A phenylalanine, set in a helix beside a group of strands, marks this site on a DUF1433 domain-containing protein from the Bacillus cereus group. The binder is a 118-residue nanobody. All structures and binding outcomes here are predictions, with no experiment behind them.

Target sequence: MNNKTNEEKEIVAKAEEVTIKYFKEREELDVVITGHEFSPNDFQTVFIDGHVKGDKSKTFGVGIEYGGGEYNISSRSYSKSLKLKE

Starting nanobody: QVQLVEYGGGSVQAGGYLRLSCVASGSILRILVAGWYRQAPGKERELVASIYSNGGTKYADSVKGRFTISRDNAKNTVYLQMNSLKPEDTAVYYCAAVALLSRRVSYWGQGTQVTVSS

Folding the sequences together gives this model.
């Protein structure tokens, strides 16, 4: 049994949850998650990719730092068509 | 491609201080997370400090309270202020970064020597 793979699945699930919640609560957007990518090295970060529901041109990538027991948005990047309140 | 160059290494007596800089250059400079590693002779490279684009920081226990990582986005530079230096801080210090366009790879500098004598 590979405990690392199960831990990574749990990390991704929580990171996706935080990402969806952020967009819903802070930006008032429903989003579709399209993928994830763990950072190299010991940076304890997973990047969550997606787009606005109903508009695949409005894409985002969110870094989620998870190494302190909490899941924090550590970076945000967006396509030009995706305009946010910040 | 991204290039990282470290500056500021040198020799100092125990109790002293040094400030390292890591200057990033290249066609894409949006750094998502950066950190300082060190490698002492005969030891594995270890993460000393990291800084995220939101400004969050993390430190190895061995340097907490003595080292401070910071960044200047206008200059594409990451700093490591090292205070209260100890002989066990002697190592080659490397800057590493993850950039937006290539999140799967880490860029590394060539390293700068820090030597702390008692």
């Amino acid at each position: 049994m590979n405990n690392k793979t199960n831990e990574e699945k749990e990390i991704v699930a929580k990171a996706e949850e935080v990402t969806i919640k952020y967009f819903k609560e802070r930006e008032e957007l429903d989003v579709v998650i399209t993928g994830h990518e763990f950072s190299p090295n010991d940076f304890q970060t997973v990047f969550i990719d997606g787009h606005v529901k109903g508009d695949k041109s409005k894409t985002f990538g969110v870094g989620i730092e998870y190494g302190g027991g909490e899941y924090n948005i550590s970076s945000r990047s967006y396509s030009k068509s995706l305009k946010l309140k910040e | 491609q991204v290039q990282l160059v470290e500056y500021g290494g040198g020799s100092v007596q125990a109790g002293g201080y040094l400030r390292l800089s890591c200057v990033a250059s290249g066609s894409i400079l949006r750094i998502l997370v950066a950190g300082w590693y060190r490698q002492a002779p005969g030891k594995e490279r270890e993460l000393v400090a990291s800084i995220y684009s939101n400004g969050g920081t993390k430190y190895a226990d061995s340097v907490k309270g003595r080292f401070t990582i910071s960044r200047d986005n206008a200059k594409n530079t990451v700093y490591l202020q090292m205070n209260s230096l100890k002989p066990e801080d002697t190592a080659v210090y490397y800057c590493a970064a993850v950039a937006l366009l290539s999140r799967r790879v880490s860029y590394w500098g060539q390293g700068t020597q820090v030597t702390v004598s008692s």

That phenylalanine, target F43, starts out against binder V33, S50 and V98. Binder CDR2 meets target E65 and the strand around target S74, while CDR3 arginines face target E37 and D49.

Numbering is sequential along each chain, and residues belong to the binder unless marked as the target's. Each design is made from, and compared with, the best so far, called the parent.

## Position 96

What's the binding outcome of A96G? A large predicted reduction. A96, at the base of CDR3, only grazes target N41 and F43, yet the glycine design has no reliably modelled pose. Such faint contacts do not explain the drop.

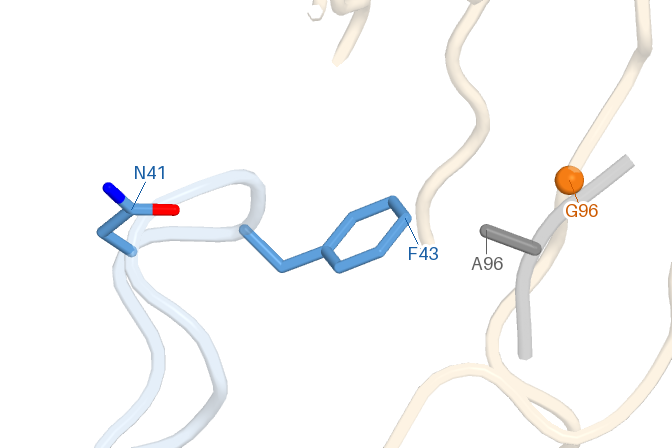
A96G near target N41 and F43, with the old side chain gray, the new one orange and target residues blue. These views use one predicted model apiece and draw its polar contacts as dashes; only those that persist from model to model count as bonds in the text.

## Positions 100 and 104

What's the verdict on L100F with R104F? Unfavorable: much weaker predicted binding. In the parent, L100 rests on target S77 and R104 forms a salt bridge with target E37. The phenylalanines add aromatic bulk and remove a charge, and the binder's placement becomes uncertain. Neither change can be blamed alone.

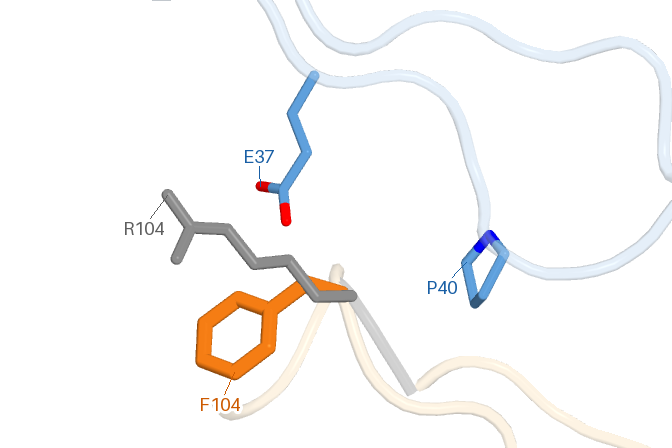
R104F beside target E37 and P40.

## Positions 32 and 104

Should L32W with R104A be avoided? Yes, predicted binding drops sharply. The parent sets L32 against target F47 and pairs R104 with target E37, whereas this design finds no dependable pose. Tryptophan may be too large for the leucine's space, though its effect is not isolated.

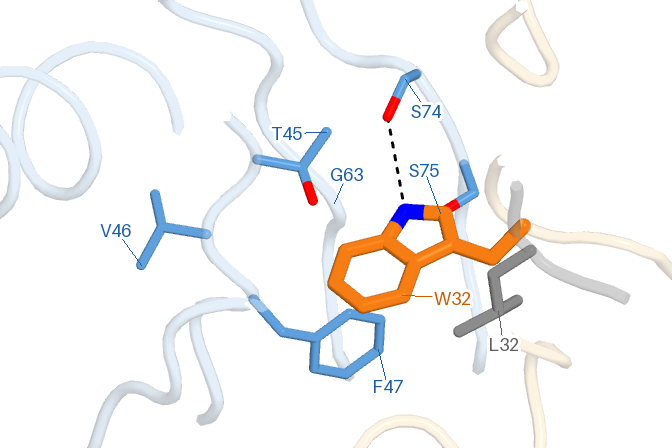
L32W among target T45, V46, F47, G63, S74 and S75.

## Positions 30 and 105

Which direction does binding move with R30S and V105Y? Downward, in the prediction. R30 in CDR1 hydrogen-bonds to the backbone of target R76, which serine seems too short to reach. Position 105 only brushes target P40 with either side chain, so the lost bond is the likelier cause.

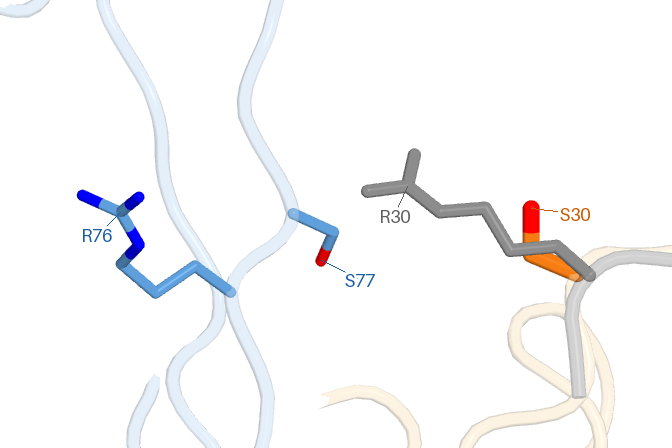
R30S near target R76 and S77.

## Positions 104 and 105

Gain, loss or no change from R104S with V105Y? No real change is predicted. Serine gives up the salt bridge to target E37, and Y105 just grazes target P40. The arginine at 104 therefore looks dispensable, and the tolerated tyrosine strengthens the suspicion about R30S in the previous design.

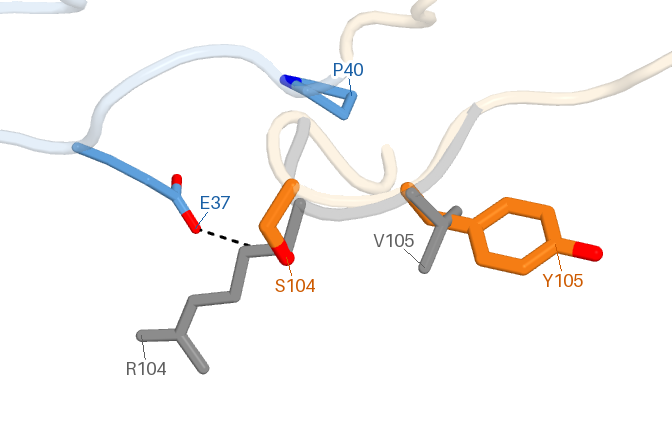
R104S and V105Y with target E37 and P40.

## Position 53

Does S53H make a stronger binder, a weaker one or neither? Neither, as modelled. Histidine still lies against target S75, but the backbone-to-backbone hydrogen bond with target S74 disappears. That bond may matter little, or the larger side chain may compensate.

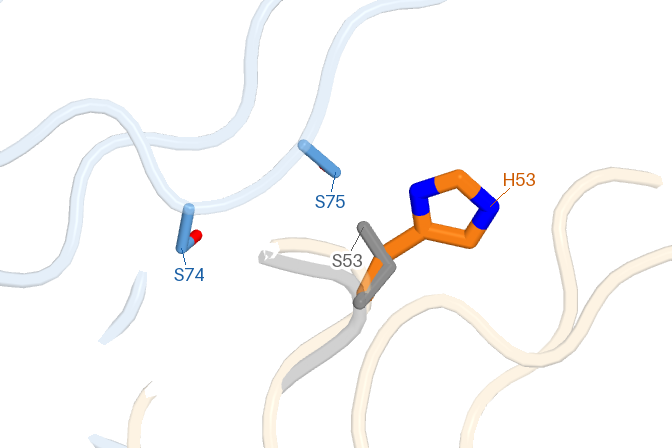
S53H beside target S74 and S75.

## Positions 30 and 103

What comes of R30K with R103N? A reduction in predicted binding. Lysine keeps the bond to the backbone of target R76, but asparagine loses R103's salt bridges with target E37 and D49 and its packing against target F47.

R104 takes over contact with target F47 and D49, while Y37 and S106 lose hydrogen bonds and L100 leaves target S77. This suggests that a neighboring arginine cannot fully replace R103.

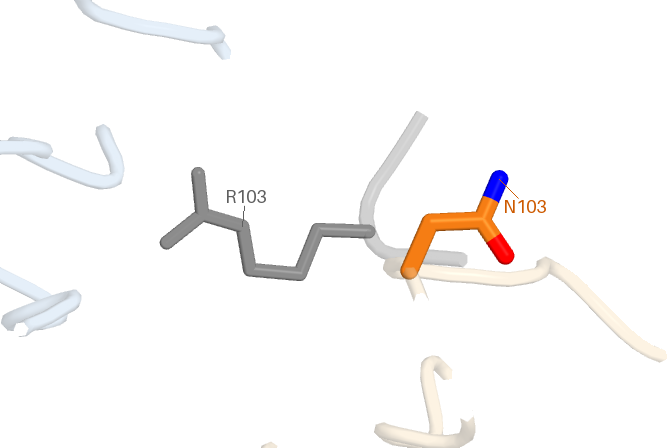
R103N, with the old binder laid onto the new pose and no target residue close enough to draw.

## Positions 53 and 96

What's the verdict on S53G with A96G? Indifferent: predicted binding is about the same. G53 keeps the backbone bond to target S74, which needs no side chain, and G96 skims target F43. R104 gains a salt bridge to target D49 as R103 loses its bridge to target E37. The contacts leave it unclear why A96G is tolerated here but costly alone.

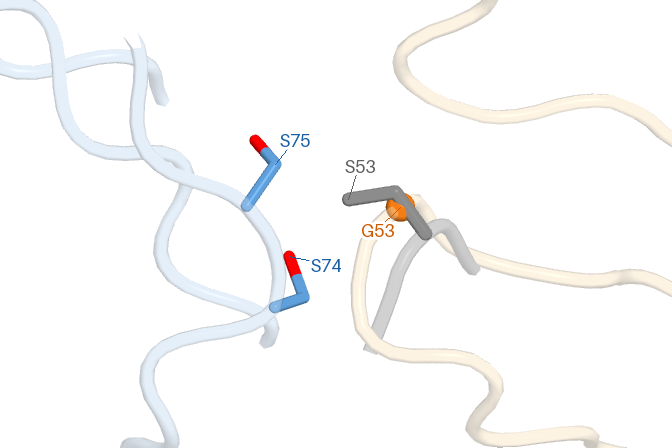
S53G next to target S74 and S75.

## Positions 35 and 100

Should G35L with L100F be avoided? Not necessarily; the pair is predicted to be neutral. L35 reaches target D42 and F43, F100 meets target S75 instead of S77, and the binder shifts. New contacts form, including a bond from Y52 to target Q44, but R30 lets go of target R76 and L32 of target F47. Gains and losses appear to cancel, and the starting design remains the parent.

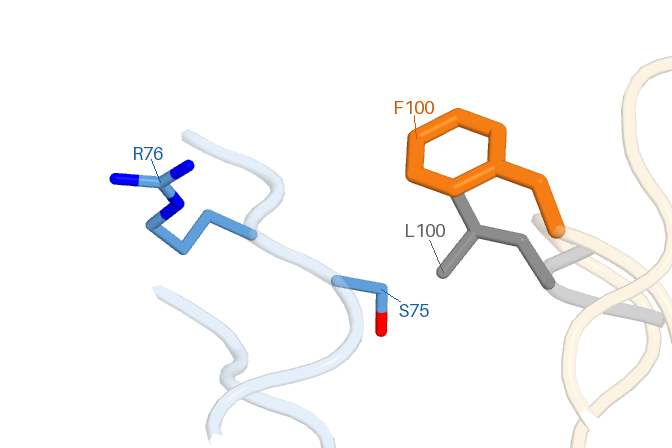
L100F near target S75 and R76, with the old binder laid onto the new pose.

## Position 33

Which way does binding move with V33I? Upward, by prediction. Isoleucine keeps this CDR1 position against target F43 and also reaches target T45. Its extra carbon probably fills a small space beside the ring while preserving valine's branched, nonpolar character. This design becomes the parent.

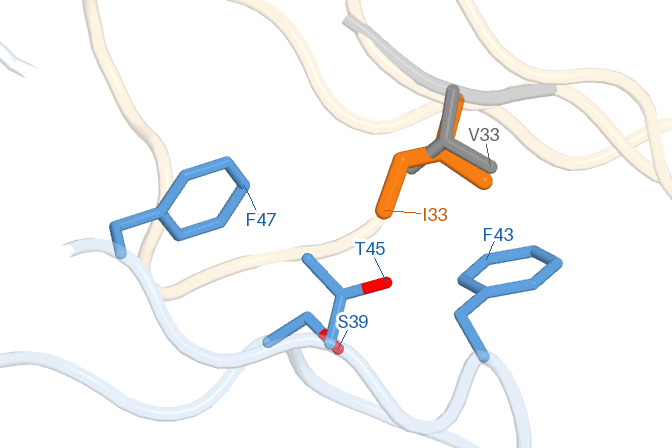
V33I with target S39, F43, T45 and F47.

## Positions 30 and 33

Gain, loss or no change from R30S with I33V? A predicted loss. Serine drops the bond to the backbone of target R76, and returning to valine removes the contact with target T45. Both agree with earlier designs, and new packing of Y37 against target N41 does not make up the difference.

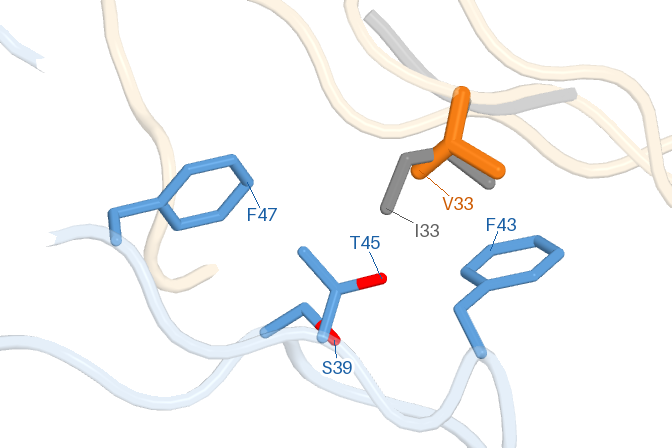
I33V with target S39, F43, T45 and F47.

## Position 106

Where does S106D belong: stronger, weaker or unchanged? Far weaker, as computed. Both residues sit against target P40, but only serine hydrogen-bonds to target N41. Aspartate cannot donate a bond as a hydroxyl does, and its negative charge may suit this acidic site poorly.

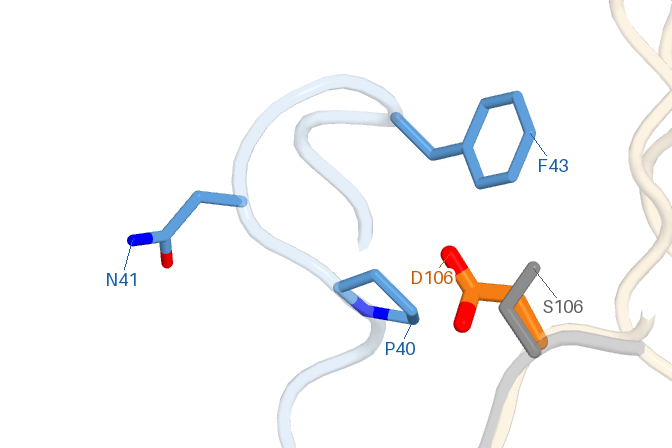
S106D near target P40, N41 and F43.

## Positions 33 and 98

What's the outcome of I33V with V98Y? A steep reduction in predicted binding, with no trustworthy pose. In the parent, V98 nestles among target P40, F43 and F47, where tyrosine probably cannot fit. Undoing I33 likely adds to the cost, although valine there supports a defined pose in other designs.

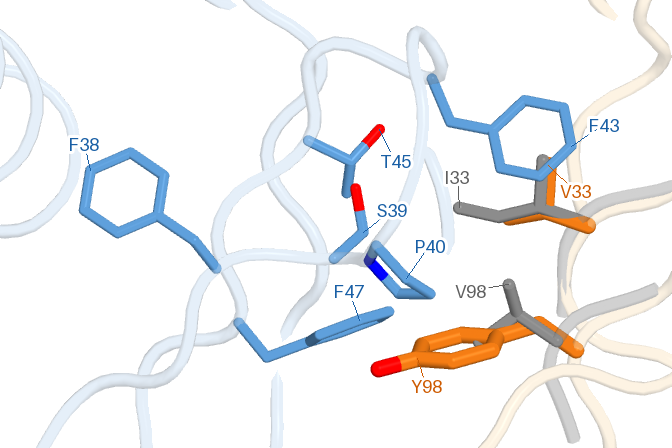
V98Y and I33V laid onto the earlier design's pose, with target F38, S39, P40, F43, T45 and F47.

## Positions 31 and 32

What's the verdict on I31F with L32Y? Strongly unfavorable for predicted binding. In the parent, I31 has no lasting target contact and L32 leans on target F47; with both aromatic, the binder cannot be placed reliably. As with L32W, crowding at 32 is plausible, but F31 could also disturb CDR1.

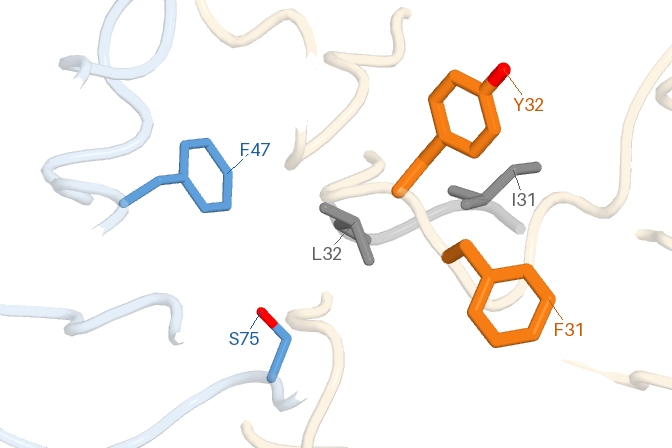
L32Y and I31F laid onto the earlier design's pose, with target F47 and S75.

## Positions 30 and 100

Is R30D with L100I one to avoid? Yes, expected binding falls. Isoleucine preserves the contact with target S77, while aspartate loses the bond to the backbone of target R76. Arginine and lysine both make that bond, so it seems to need a long hydrogen-bond donor.

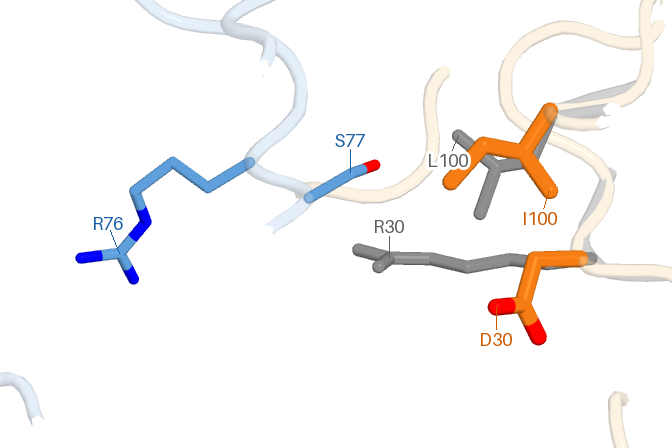
L100I and R30D near target R76 and S77.

## Positions 52 and 56

In which direction do Y52Q and G56D move binding? Upward, as modelled. Glutamine trades tyrosine's bond to the backbone of target F43 for hydrogen bonds with target T45 and S74, while staying against target E65 and S74. Its amide can both donate and accept, which suits these hydroxyl-bearing neighbors.

D56 brings a like charge near target E65, where glycine had no steady contact. Glutamine is thus the more plausible source of the gain, but neither change is tested alone. Both pass into the new parent.

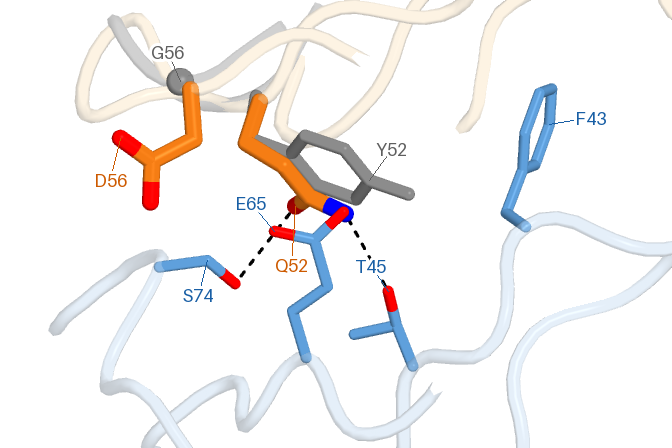
Y52Q and G56D with target F43, T45, E65 and S74.

## Positions 101 and 104

Gain, loss or no change from L101S with R104G? A predicted gain, and both changes are kept. Position 104 exchanges its salt bridge with target E37 for a hydrogen bond from its own backbone, and S106 loses its packing against target P40. Neither residue at 101 holds a target contact. Glycine may let CDR3 settle differently, and serine may suit a solvent-facing spot, but their shares are unknown.

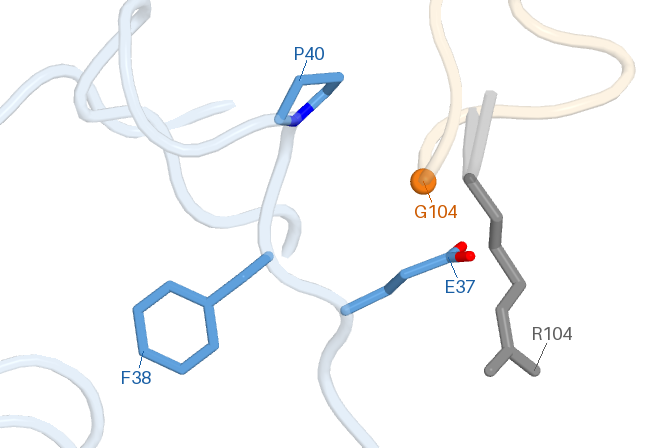
R104G beside target E37, F38 and P40.

## What this target wants

The best design carries V33I, Y52Q, G56D, L101S and R104G. It is predicted to bind far better than the start, with a confidently modelled interface.

Final nanobody: QVQLVEYGGGSVQAGGYLRLSCVASGSILRILIAGWYRQAPGKERELVASIQSNGDTKYADSVKGRFTISRDNAKNTVYLQMNSLKPEDTAVYYCAAVALSSRGVSYWGQGTQVTVSS

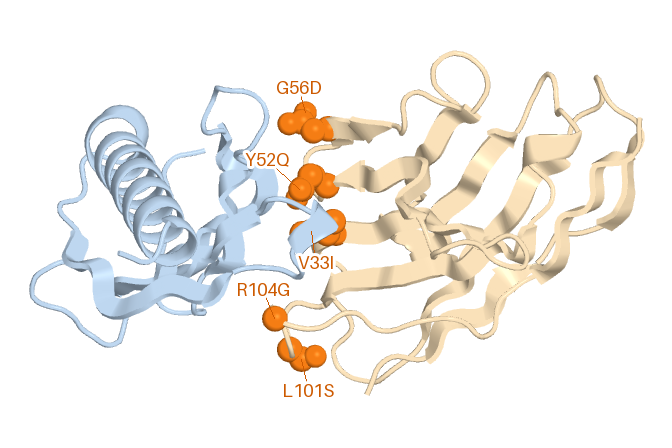
The whole final complex, with the target pale blue, the binder pale orange and side chains that differ from the start as orange spheres.

The predictions favor aliphatic side chains around target F43 and F47: leucine at 32, isoleucine at 33 and valine at 98. V33I is the only gain traced to a single change. Y37, L47 and S50 complete the surface against target D42 and F43, though they are never varied.

Around this core, the predictions favor well-matched polar groups: a long donor at 30 for the backbone of target R76, glutamine at 52 (tested with D56) for target T45 and S74, and arginine at 103 for target E37 and D49. N54 and K58, also never varied, engage target S74 and E65 respectively. Position 53 is tolerant, and 104 can do without its charge, with glycine favored alongside S101.

The predictions argue against short side chains at 30 and aspartate at 106. Designs with aromatics at 32, 98 or 104, or asparagine at 103, also fare poorly, although each carries a second change. Glycine at 96 is a risk, tolerated here only together with S53G.